Interviewer: The target is a bacterial alcohol dehydrogenase-like C-terminal domain-containing protein.

Target sequence: MVPAKNAWKIPEAVADQYAVMIEPFTIAANVTGHGQPTENDTVLVYGAGPIGLTIVQVLKGVYNVKNVIVADRIDERLEKAKESGADWAINNSQTPLGEIFDEKGIQPTLVIDAACHPSILKEAVTLASPAARIVLMGFSSEPSEVIQQGITGKELSIFSSRLNASYK

Starting minibinder: SDEEEFVRELAIFLDLITKMSKLSKSSIDTFLSFFEDLYEEAKGDEDASDELLRIIREIIEVLEKKRQ

Predicted complex (target, then binder):
């Protein structure tokens, strides 16, 4: 085994570029893998930041998911989500997703939280279809509130995915 | 080690891009630029492992095929 002091070190400039350009893809691969998406899933992705946009690309490009919905509060981000392959990009700053989904008769079969706010879990549980999967990415120390009956009554599965190099 | 962890991350990326049916030409060109520079940097460093060099080259080869 090569001693640690002789091991190759990632140059700082390379590490920065990796974190911006490549790491979102490896994070997205892990996150989507936990969700086990199929082409007939209706997937709701919270957040149209770099990670969310990359998740959309993986859902469409690897899993061929037919119905990918992205929610964000910023219209410019939502335009990028459509460009990344989202079938529907929703600004939820003025109208709750619940009202929009009720009107359209939509219940997501997979929910992926790339916005990472503590309040999202409660909404995701409310919106989710029976037997849906929810993938959480947040690393907030703030508690998330959820009504247990919403989880058990629908037999939801909740998975976690840990952000990788962004913790360095 | 940091290198072993980095190689593991690159293996995840390689598997992902191999499976992706839809990757824009601008993304491919951006990734190629990054990995070509990375290869030259690592190749010039005697501490870089053969495994690191090999996986970077594999990534470049997959990306070049997708650009065609």
């Amino acid at each position: 085994m090569v001693p640690a002091k002789n091991a190759w070190k990632i140059p700082e400039a390379v590490a920065d570029q990796y974190a911006v350009m490549i790491e979102p893809f490896t994070i997205a691969a892990n996150v989507t893998g936990h969700g086990q998406p199929t082409e007939n899933d209706t997937v709701l992705v919270y957040g149209a930041g770099p990670i969310g946009l990359t998740i959309v690309q993986v859902l469409k490009g690897v899993y061929n998911v037919k119905n990918v919905i992205v929610a964000d509060r910023i219209d410019e981000r939502l335009e990028k989500a459509k460009e990344s392959g989202a079938d529907w990009a929703i600004n939820n700053s003025q109208t709750p997703l619940g009202e929009i989904f009720d009107e359209k008769g939509i219940q997501p079969t997979l929910v992926i939280d790339a916005a990472c706010h503590p309040s999202i879990l409660k909404e995701a549980v409310t919106l989710a279809s029976p037997a849906a999967r929810i993938v959480l990415m947040g690393f907030s120390s703030e508690p998330s509130e959820v009504i247990q009956q919403g989880i058990t009554g629908k037999e939801l599965s909740i998975f976690s995915s840990r952000l990788n190099a962004s913790y360095k | 080690s940091d290198e072993e962890e980095f190689v593991r991350e690159l293996a995840i990326f390689l598997d992902l891009i191999t499976k992706m049916s839809k990757l824009s030409k601008s993304s491919i060109d951006t990734f190629l630029s990054f990995f070509e520079d990375l290869y030259e940097e690592a190749k010039g460093d005697e501490d870089a492992s053969d495994e690191l060099l090999r996986i970077i080259r594999e990534i470049i080869e997959v990306l070049e095929k997708k650009r065609q």

All structures and binding outcomes here are computed predictions, not measurements.

True or false: mutating the binder's Lys22 to Glu and Ala48 to Phe would boost affinity.

Designer: Lys22 grazes the target's Gly61, and Ala48 rests against its Trp8. False; predicted affinity goes down. Phe48 only brushes the target's Lys9, and the binder's Leu38, Asp45 and Asp47 also leave Trp8, suggesting that the bulky ring disrupts this cluster.

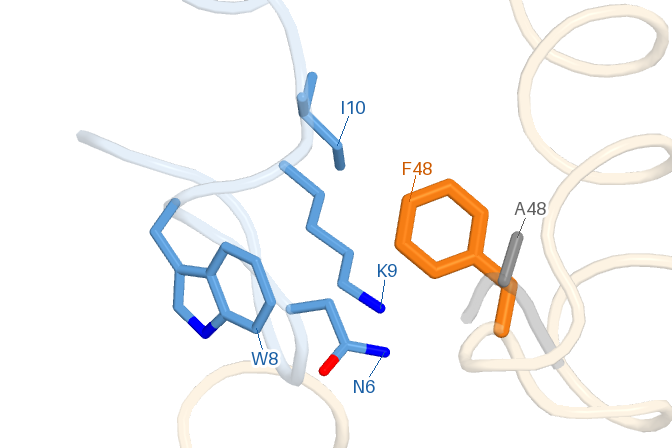
Ala48 to Phe near target Trp8 and Lys9, with the old side chain gray, the new one orange and target residues blue. Each close-up shows one of several predicted models, with close polar atoms joined by dashes; only those that persist from model to model count as bonds in the text.

Interviewer: Are Phe6 to Gly, Leu16 to Glu, Ala42 to Val and Asp45 to Gln likely to harm binding?

Designer: On the target, Phe6 covers Trp8, Ile10 and Tyr18, Leu16 meets Phe25, Ala29 and Val58, Asp45 touches Trp8, and Ala42 grazes it. Yes, they are predicted to be harmful. Gln45 gains backbone hydrogen bonds, but Gly6 gives up a ring's packing and Glu16 puts charge against a greasy surface, both plausible costs.

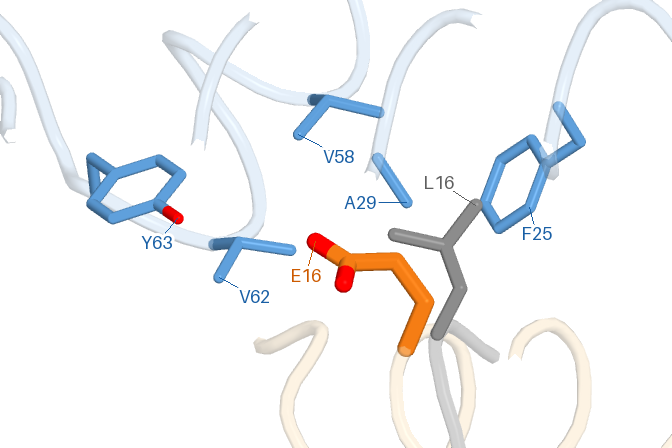
Leu16 to Glu near target Phe25, Ala29 and Val62.

Interviewer: Is combining Glu5 to Asp, Phe13 to Ile, Met20 to Arg and Ala42 to Ser an upgrade?

Designer: Glu5 forms a salt bridge with the target's Lys168, while Phe13 and Met20 flank its Phe25 and Ala42 skims its Trp8. No, it is a large predicted downgrade. No reliable bound arrangement emerges, so disrupted packing around Phe25 is only a guess.

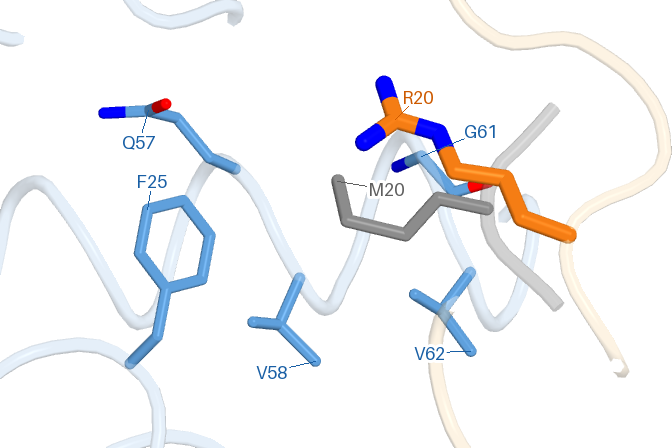
Met20 to Arg near target Phe25, Gln57 and Val62.

Interviewer: Would Glu3 to Trp, Glu5 to Lys, Glu9 to Ser and Lys22 to Trp make the binder better?

Designer: Glu3 touches the target's Trp8, Glu5 pairs with its Lys168, Glu9 hydrogen-bonds to its Tyr18 and Thr26, and Lys22 grazes its Gly61. Probably not; the prediction looks worse. Both tryptophans find contacts and Ser9 keeps Tyr18, but the salt bridge goes and the binder's Phe6 leaves Trp8, which may outweigh the gains.

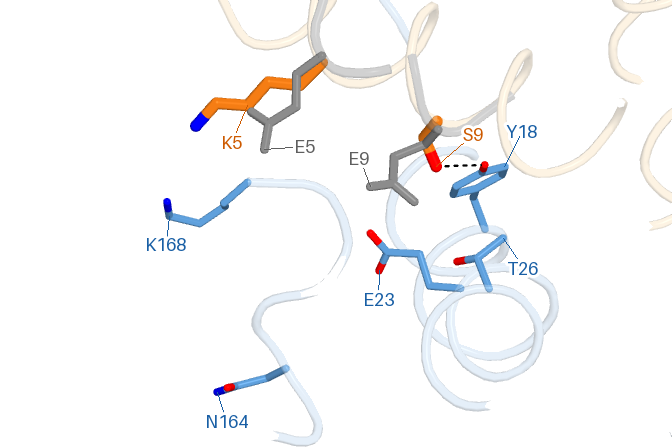
Glu9 to Ser and Glu5 to Lys near target Tyr18, Thr26 and Lys168.

Interviewer: Do Phe13 to Tyr, Lys19 to Arg, Phe34 to Tyr and Leu38 to Glu compromise binding relative to the current lead?

Designer: Phe13 lies on the target's Ile22 and Phe25, Lys19 on its Val62, Phe34 along its helix from Val14 to Ile22, and Leu38 on its Trp8 and Val14. Yes, predicted binding is severely compromised. The mutant has no dependable placement; perhaps burying hydroxyls and a carboxylate costs too much.

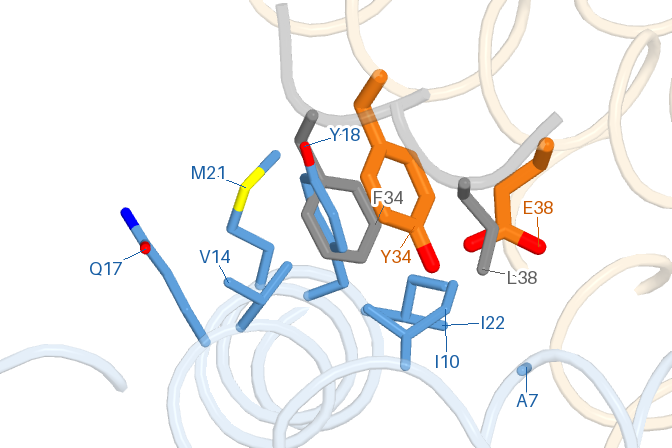
Phe34 to Tyr and Leu38 to Glu near target Val14, Tyr18 and Ile22.

Interviewer: Can Phe13 to Leu with Leu16 to Phe be regarded as beneficial?

Designer: These first-helix residues share the target's Phe25. No, the swap is predicted to be strongly detrimental. Phe16 adds the target's Val62, but Leu13 and the binder's Met20 both lose Phe25. Shape seems to matter even when composition is unchanged.

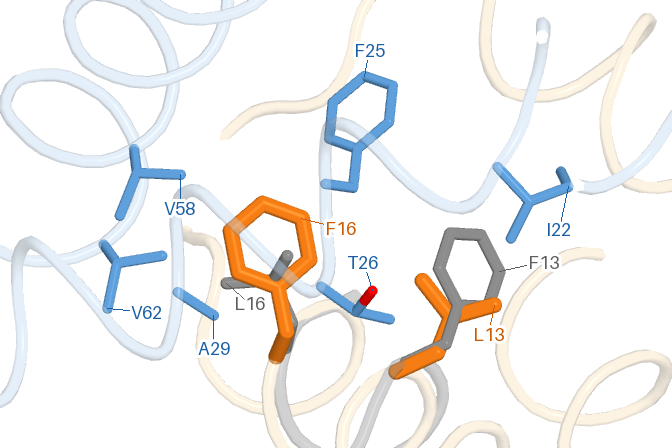
Leu16 to Phe and Phe13 to Leu around target Ile22, Phe25 and Val62.

Interviewer: True or false: Glu9 to Leu, Phe34 to Leu, Asp45 to Glu and Ala48 to Asp would boost affinity.

Designer: Glu9 bonds to the target's Tyr18 and Thr26, Phe34 spans its Val14 to Ile22, and Asp45 and Ala48 touch its Trp8. False; computed affinity falls. The binder shifts, Leu34 covers less of the target, and positions 45 and 48 disengage. Leu9's new hydrophobic contacts apparently cannot compensate.

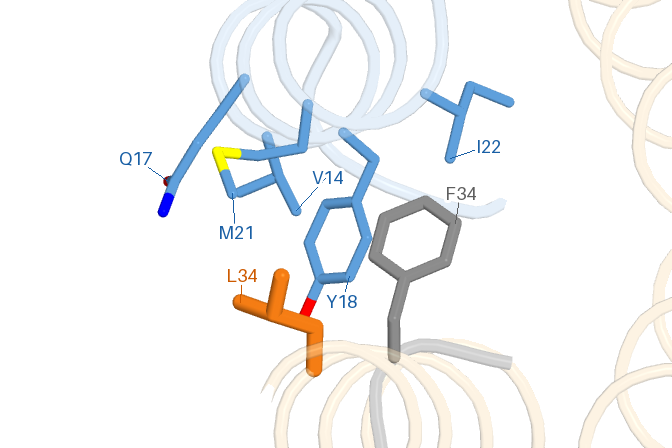
Phe34 to Leu near target Tyr18 and Met21.

Interviewer: Are Asp2 to Gln and Glu9 to Asp likely to be harmful?

Designer: Asp2 just reaches the target's Ile10, and Glu9 bonds to its Tyr18 and Thr26. No, they are predicted to help, and this mutant becomes the current lead. Asp9 keeps only the Tyr18 bond, and Gln2 lightly brushes the target's Trp8 to Ile10. These contacts don't explain the gain.

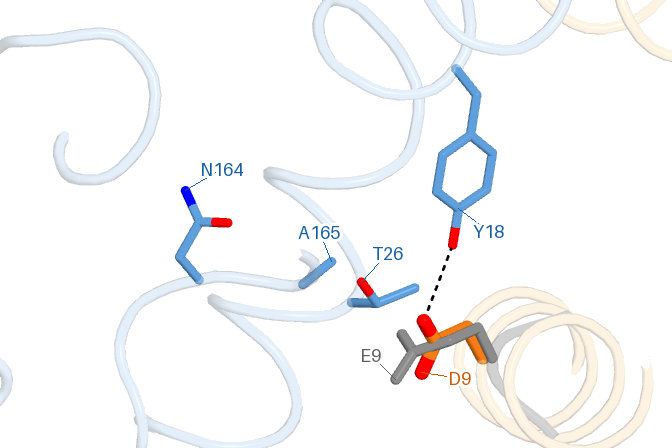
Glu9 to Asp near target Tyr18 and Thr26.

Interviewer: Is the mutant with Phe31 to Met, Phe35 to Tyr and Leu52 to Met an upgrade?

Designer: Both rings, on the second helix, press on the target's Ile22, with Phe31 also on its Phe25; third-helix Leu52 meets its Trp8. No, it is a steep predicted downgrade. Met31 loses Ile22, while Tyr35 and Met52 keep their partners. Flexible or more polar replacements may fit less snugly.

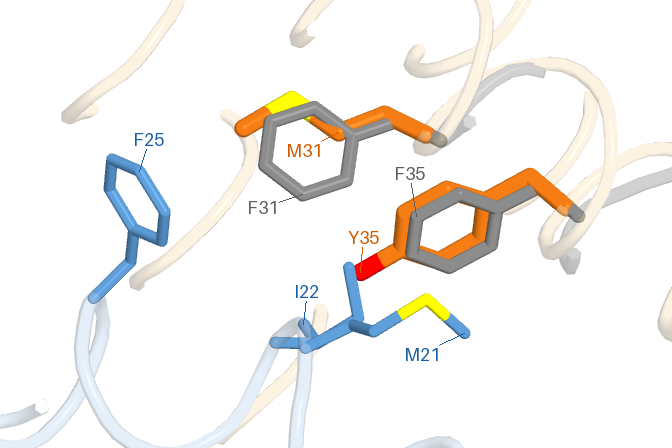
Phe31 to Met and Phe35 to Tyr near target Ile22 and Phe25.

Interviewer: Would Glu5 to Lys and Phe34 to Leu improve the binder?

Designer: Glu5 now only grazes the target's Lys168, while Phe34 retains its broad footprint. Probably not; it looks worse in the prediction. Lys5 finds the target's Tyr167, but Leu34 misses its Val14 and Tyr18, suggesting again that leucine cannot cover enough surface.

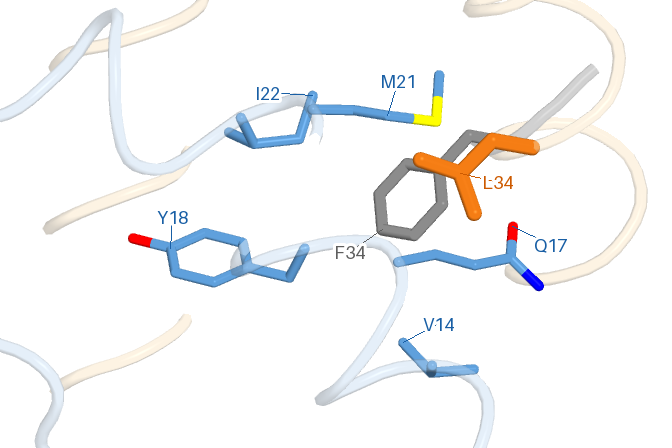
Phe34 to Leu near target Val14, Tyr18 and Ile22.

Interviewer: Do Lys19 to Met, Met20 to Ile and Phe34 to Val compromise binding?

Designer: Lys19 and Met20 share the target's Val62, Met20 also meets its Phe25, and Phe34 covers its Val14 to Ile22. Yes, predicted binding suffers badly. No convincing complex forms, possibly because short, branched side chains leave gaps at positions 20 and 34.

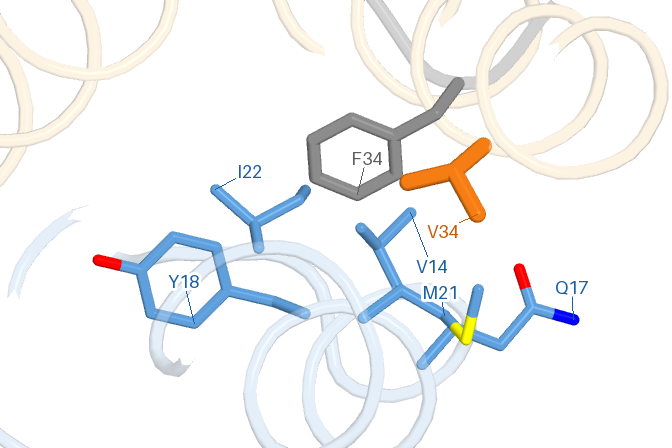
Phe34 to Val near target Val14, Tyr18 and Met21.

Interviewer: Can Lys19 to Arg, Ser27 to Gln, Thr30 to Asp and Asp37 to Phe be regarded as beneficial?

Designer: Lys19 touches the target's Val62 and Thr30 its Met21; Ser27 and Asp37 have no lasting partners. Yes, the set is predicted to be beneficial and joins the current lead. Arg19 keeps Val62 and Asp30 eases off Met21, while Gln27 hydrogen-bonds to the target's Gln57 and Phe37 covers its Val14. Recruiting idle positions may be what helps.

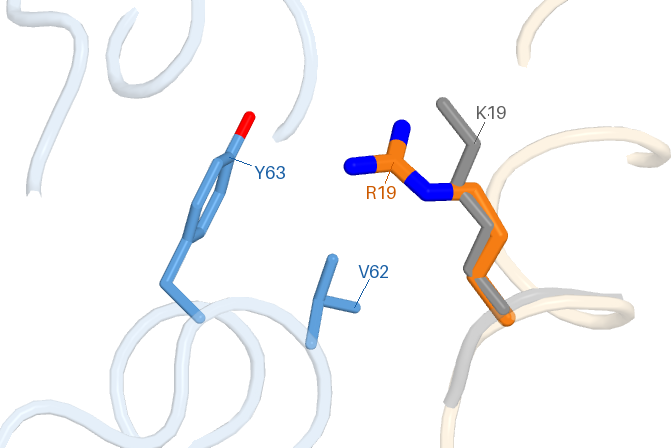
Lys19 to Arg near target Val62 and Tyr63.

Interviewer: True or false: Glu5 to Asp, Arg19 to Phe, Leu23 to Val and Gln27 to Asp would boost affinity.

Designer: Glu5 is now free, Arg19 lies on the target's Val62, Leu23 skims its Phe25 and Gln57, and Gln27 bonds to Gln57. False; predicted affinity drops sharply. Asp5 gains a backbone hydrogen bond with the target's Tyr167, but Phe19 scarcely meets Val62, Val23 disengages and Asp27 loses the Gln57 bond. That edge probably needs longer reach.

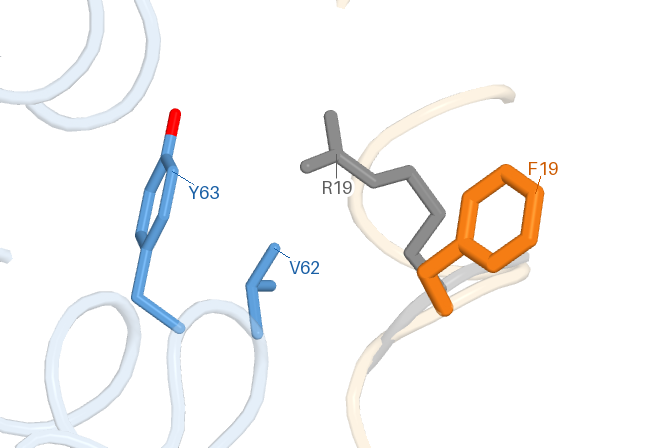
Arg19 to Phe near target Val62 and Tyr63.

Interviewer: Are Ala11 to Lys, Ser21 to Lys and Asp29 to Glu likely to be harmful?

Designer: Only Ser21, in a loop, engages the target, hydrogen-bonding to its Gly61 backbone. No, they are likely beneficial by prediction, and all enter the current lead. Lys21 keeps the backbone-to-backbone bond and adds one to the target's Asn64, while the binder's Gln2, Glu5 and Phe6 pick up Tyr167. Either could help, and Lys11 and Glu29, though still without contacts, may contribute indirectly.

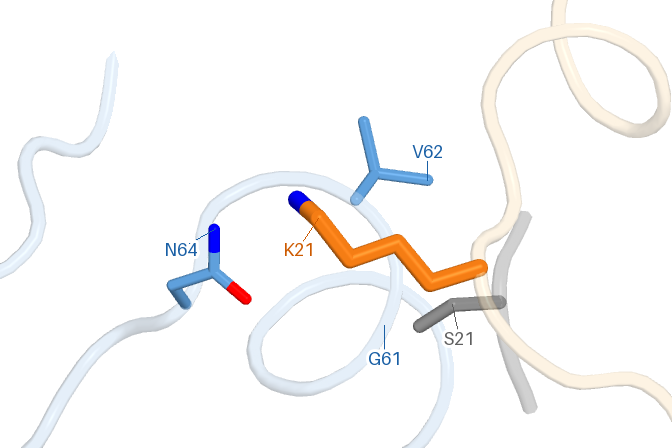
Ser21 to Lys near target Gly61 and Asn64.

Interviewer: Is Lys21 to Phe with Asp47 to Ser an upgrade?

Designer: Lys21 bonds to the target's Gly61 and Asn64, and Asp47 touches its Asn6 and Trp8. No, it is a major predicted downgrade. Phe21 merely leans on Gly61, and Ser47 loses Asn6. The missing hydrogen bonds are a likely cost.

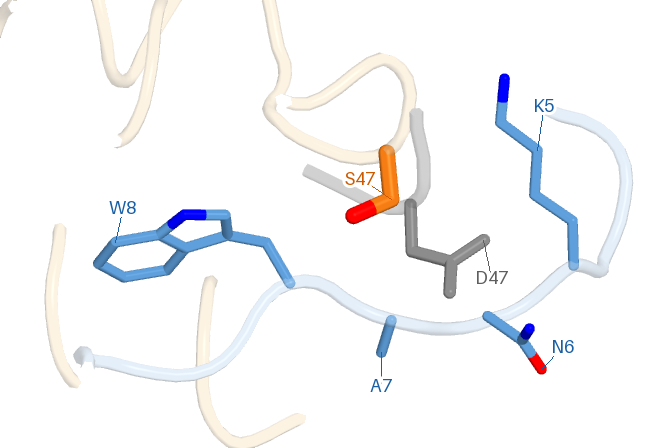
Asp47 to Ser near target Asn6 and Trp8.

Interviewer: Would Asp9 to Pro and Leu38 to Phe make the binder better?

Designer: Asp9 now hydrogen-bonds to the target's Tyr167, and Leu38 sits on its Trp8 and Val14. Probably not; predicted binding looks worse. Phe38 keeps both partners, but positions 2, 5 and 9 lose Tyr167. Proline cannot make that side-chain bond and may distort the first helix.

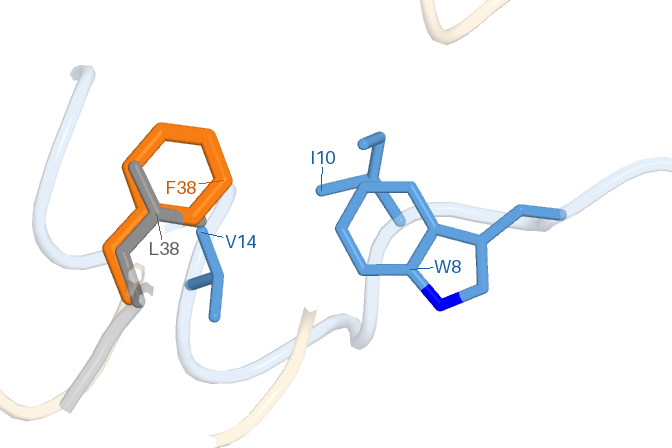
Leu38 to Phe near target Trp8 and Val14.

Interviewer: Do Glu5 to Asp, Arg8 to Lys and Leu38 to Glu compromise binding?

Designer: Glu5 has a backbone hydrogen bond with the target's Tyr167, Arg8 has no partner, and Leu38 meets the target's Trp8 and Val14. Yes, the prediction is weaker. Glu38 loses Trp8 and the first helix lets go of Tyr167. A carboxylate probably suits the hydrophobic site poorly.

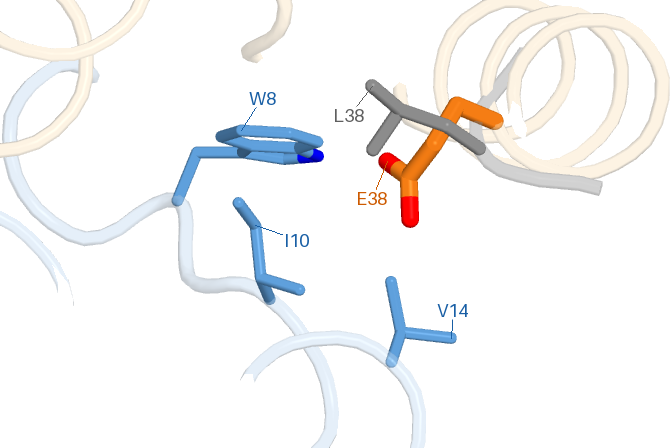
Leu38 to Glu near target Trp8 and Val14.

Interviewer: Can Phe6 to Trp and Phe13 to Leu be regarded as beneficial?

Designer: Phe6 contacts the target's Trp8, Ile10, Tyr18 and Tyr167, and Phe13 its Ile22, Phe25 and Thr26. No, they are predicted to be detrimental. Trp6 trades Trp8 and Tyr167 for the target's Val14 and Ala15, and Leu13 loses Thr26. One may be too large and the other too small.

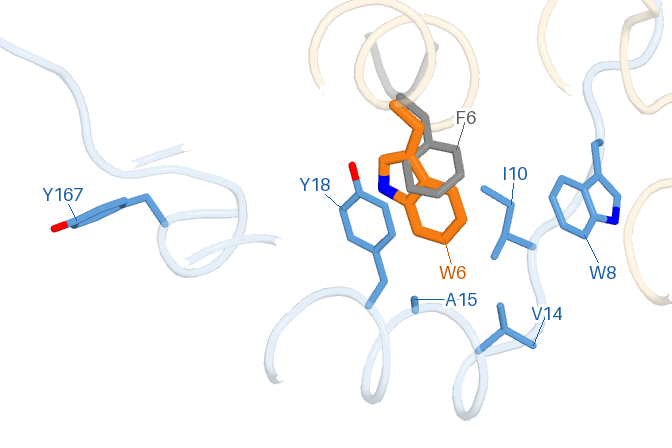
Phe6 to Trp near target Trp8, Val14, Tyr18 and Tyr167.

Interviewer: Which design comes out best?

Designer: The lead completed by Ala11 to Lys, Ser21 to Lys and Asp29 to Glu. It also carries Asp2 to Gln, Glu9 to Asp, Lys19 to Arg, Ser27 to Gln, Thr30 to Asp and Asp37 to Phe. It is predicted to bind far better than the start, with a confidently modelled interface.

Final sequence: SQEEEFVRDLKIFLDLITRMKKLSKSQIEDFLSFFEFLYEEAKGDEDASDELLRIIREIIEVLEKKRQ

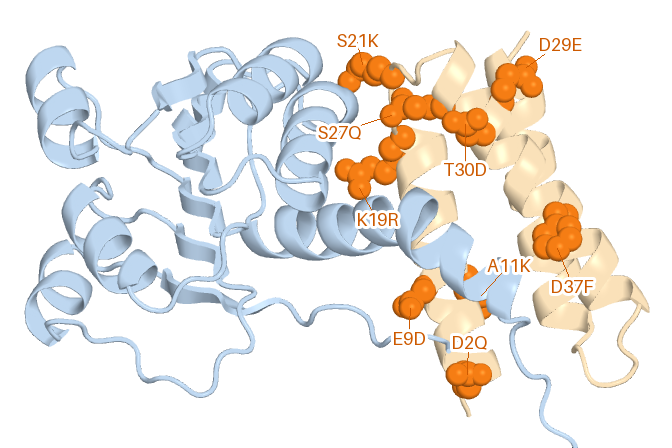
The final complex, with the target pale blue, the binder pale orange and side chains that differ from the start as orange spheres.

Interviewer: What does this target want from a binder?

Designer: Mutations always came in groups, so individual roles are inferred. The predictions favor keeping the binder's hydrophobic face: Phe6 and Leu38 by the target's Trp8, Phe34 along its Val14 to Ile22, Phe35 on its Ile22, and Phe13, Leu16, Met20 and Phe31 around its Phe25.

At the edges, they favor Phe37 on the target's Val14, small acidic Asp9 by its Tyr167, and long polar side chains: Arg19 over its Val62, Lys21 reaching its Asn64 and Gln27 bonding to its Gln57. They argue against shrinking, enlarging or charging the hydrophobic residues, adding hydroxyls to their rings, crowding position 48, placing proline in the first helix, or putting phenylalanine at 19 or 21.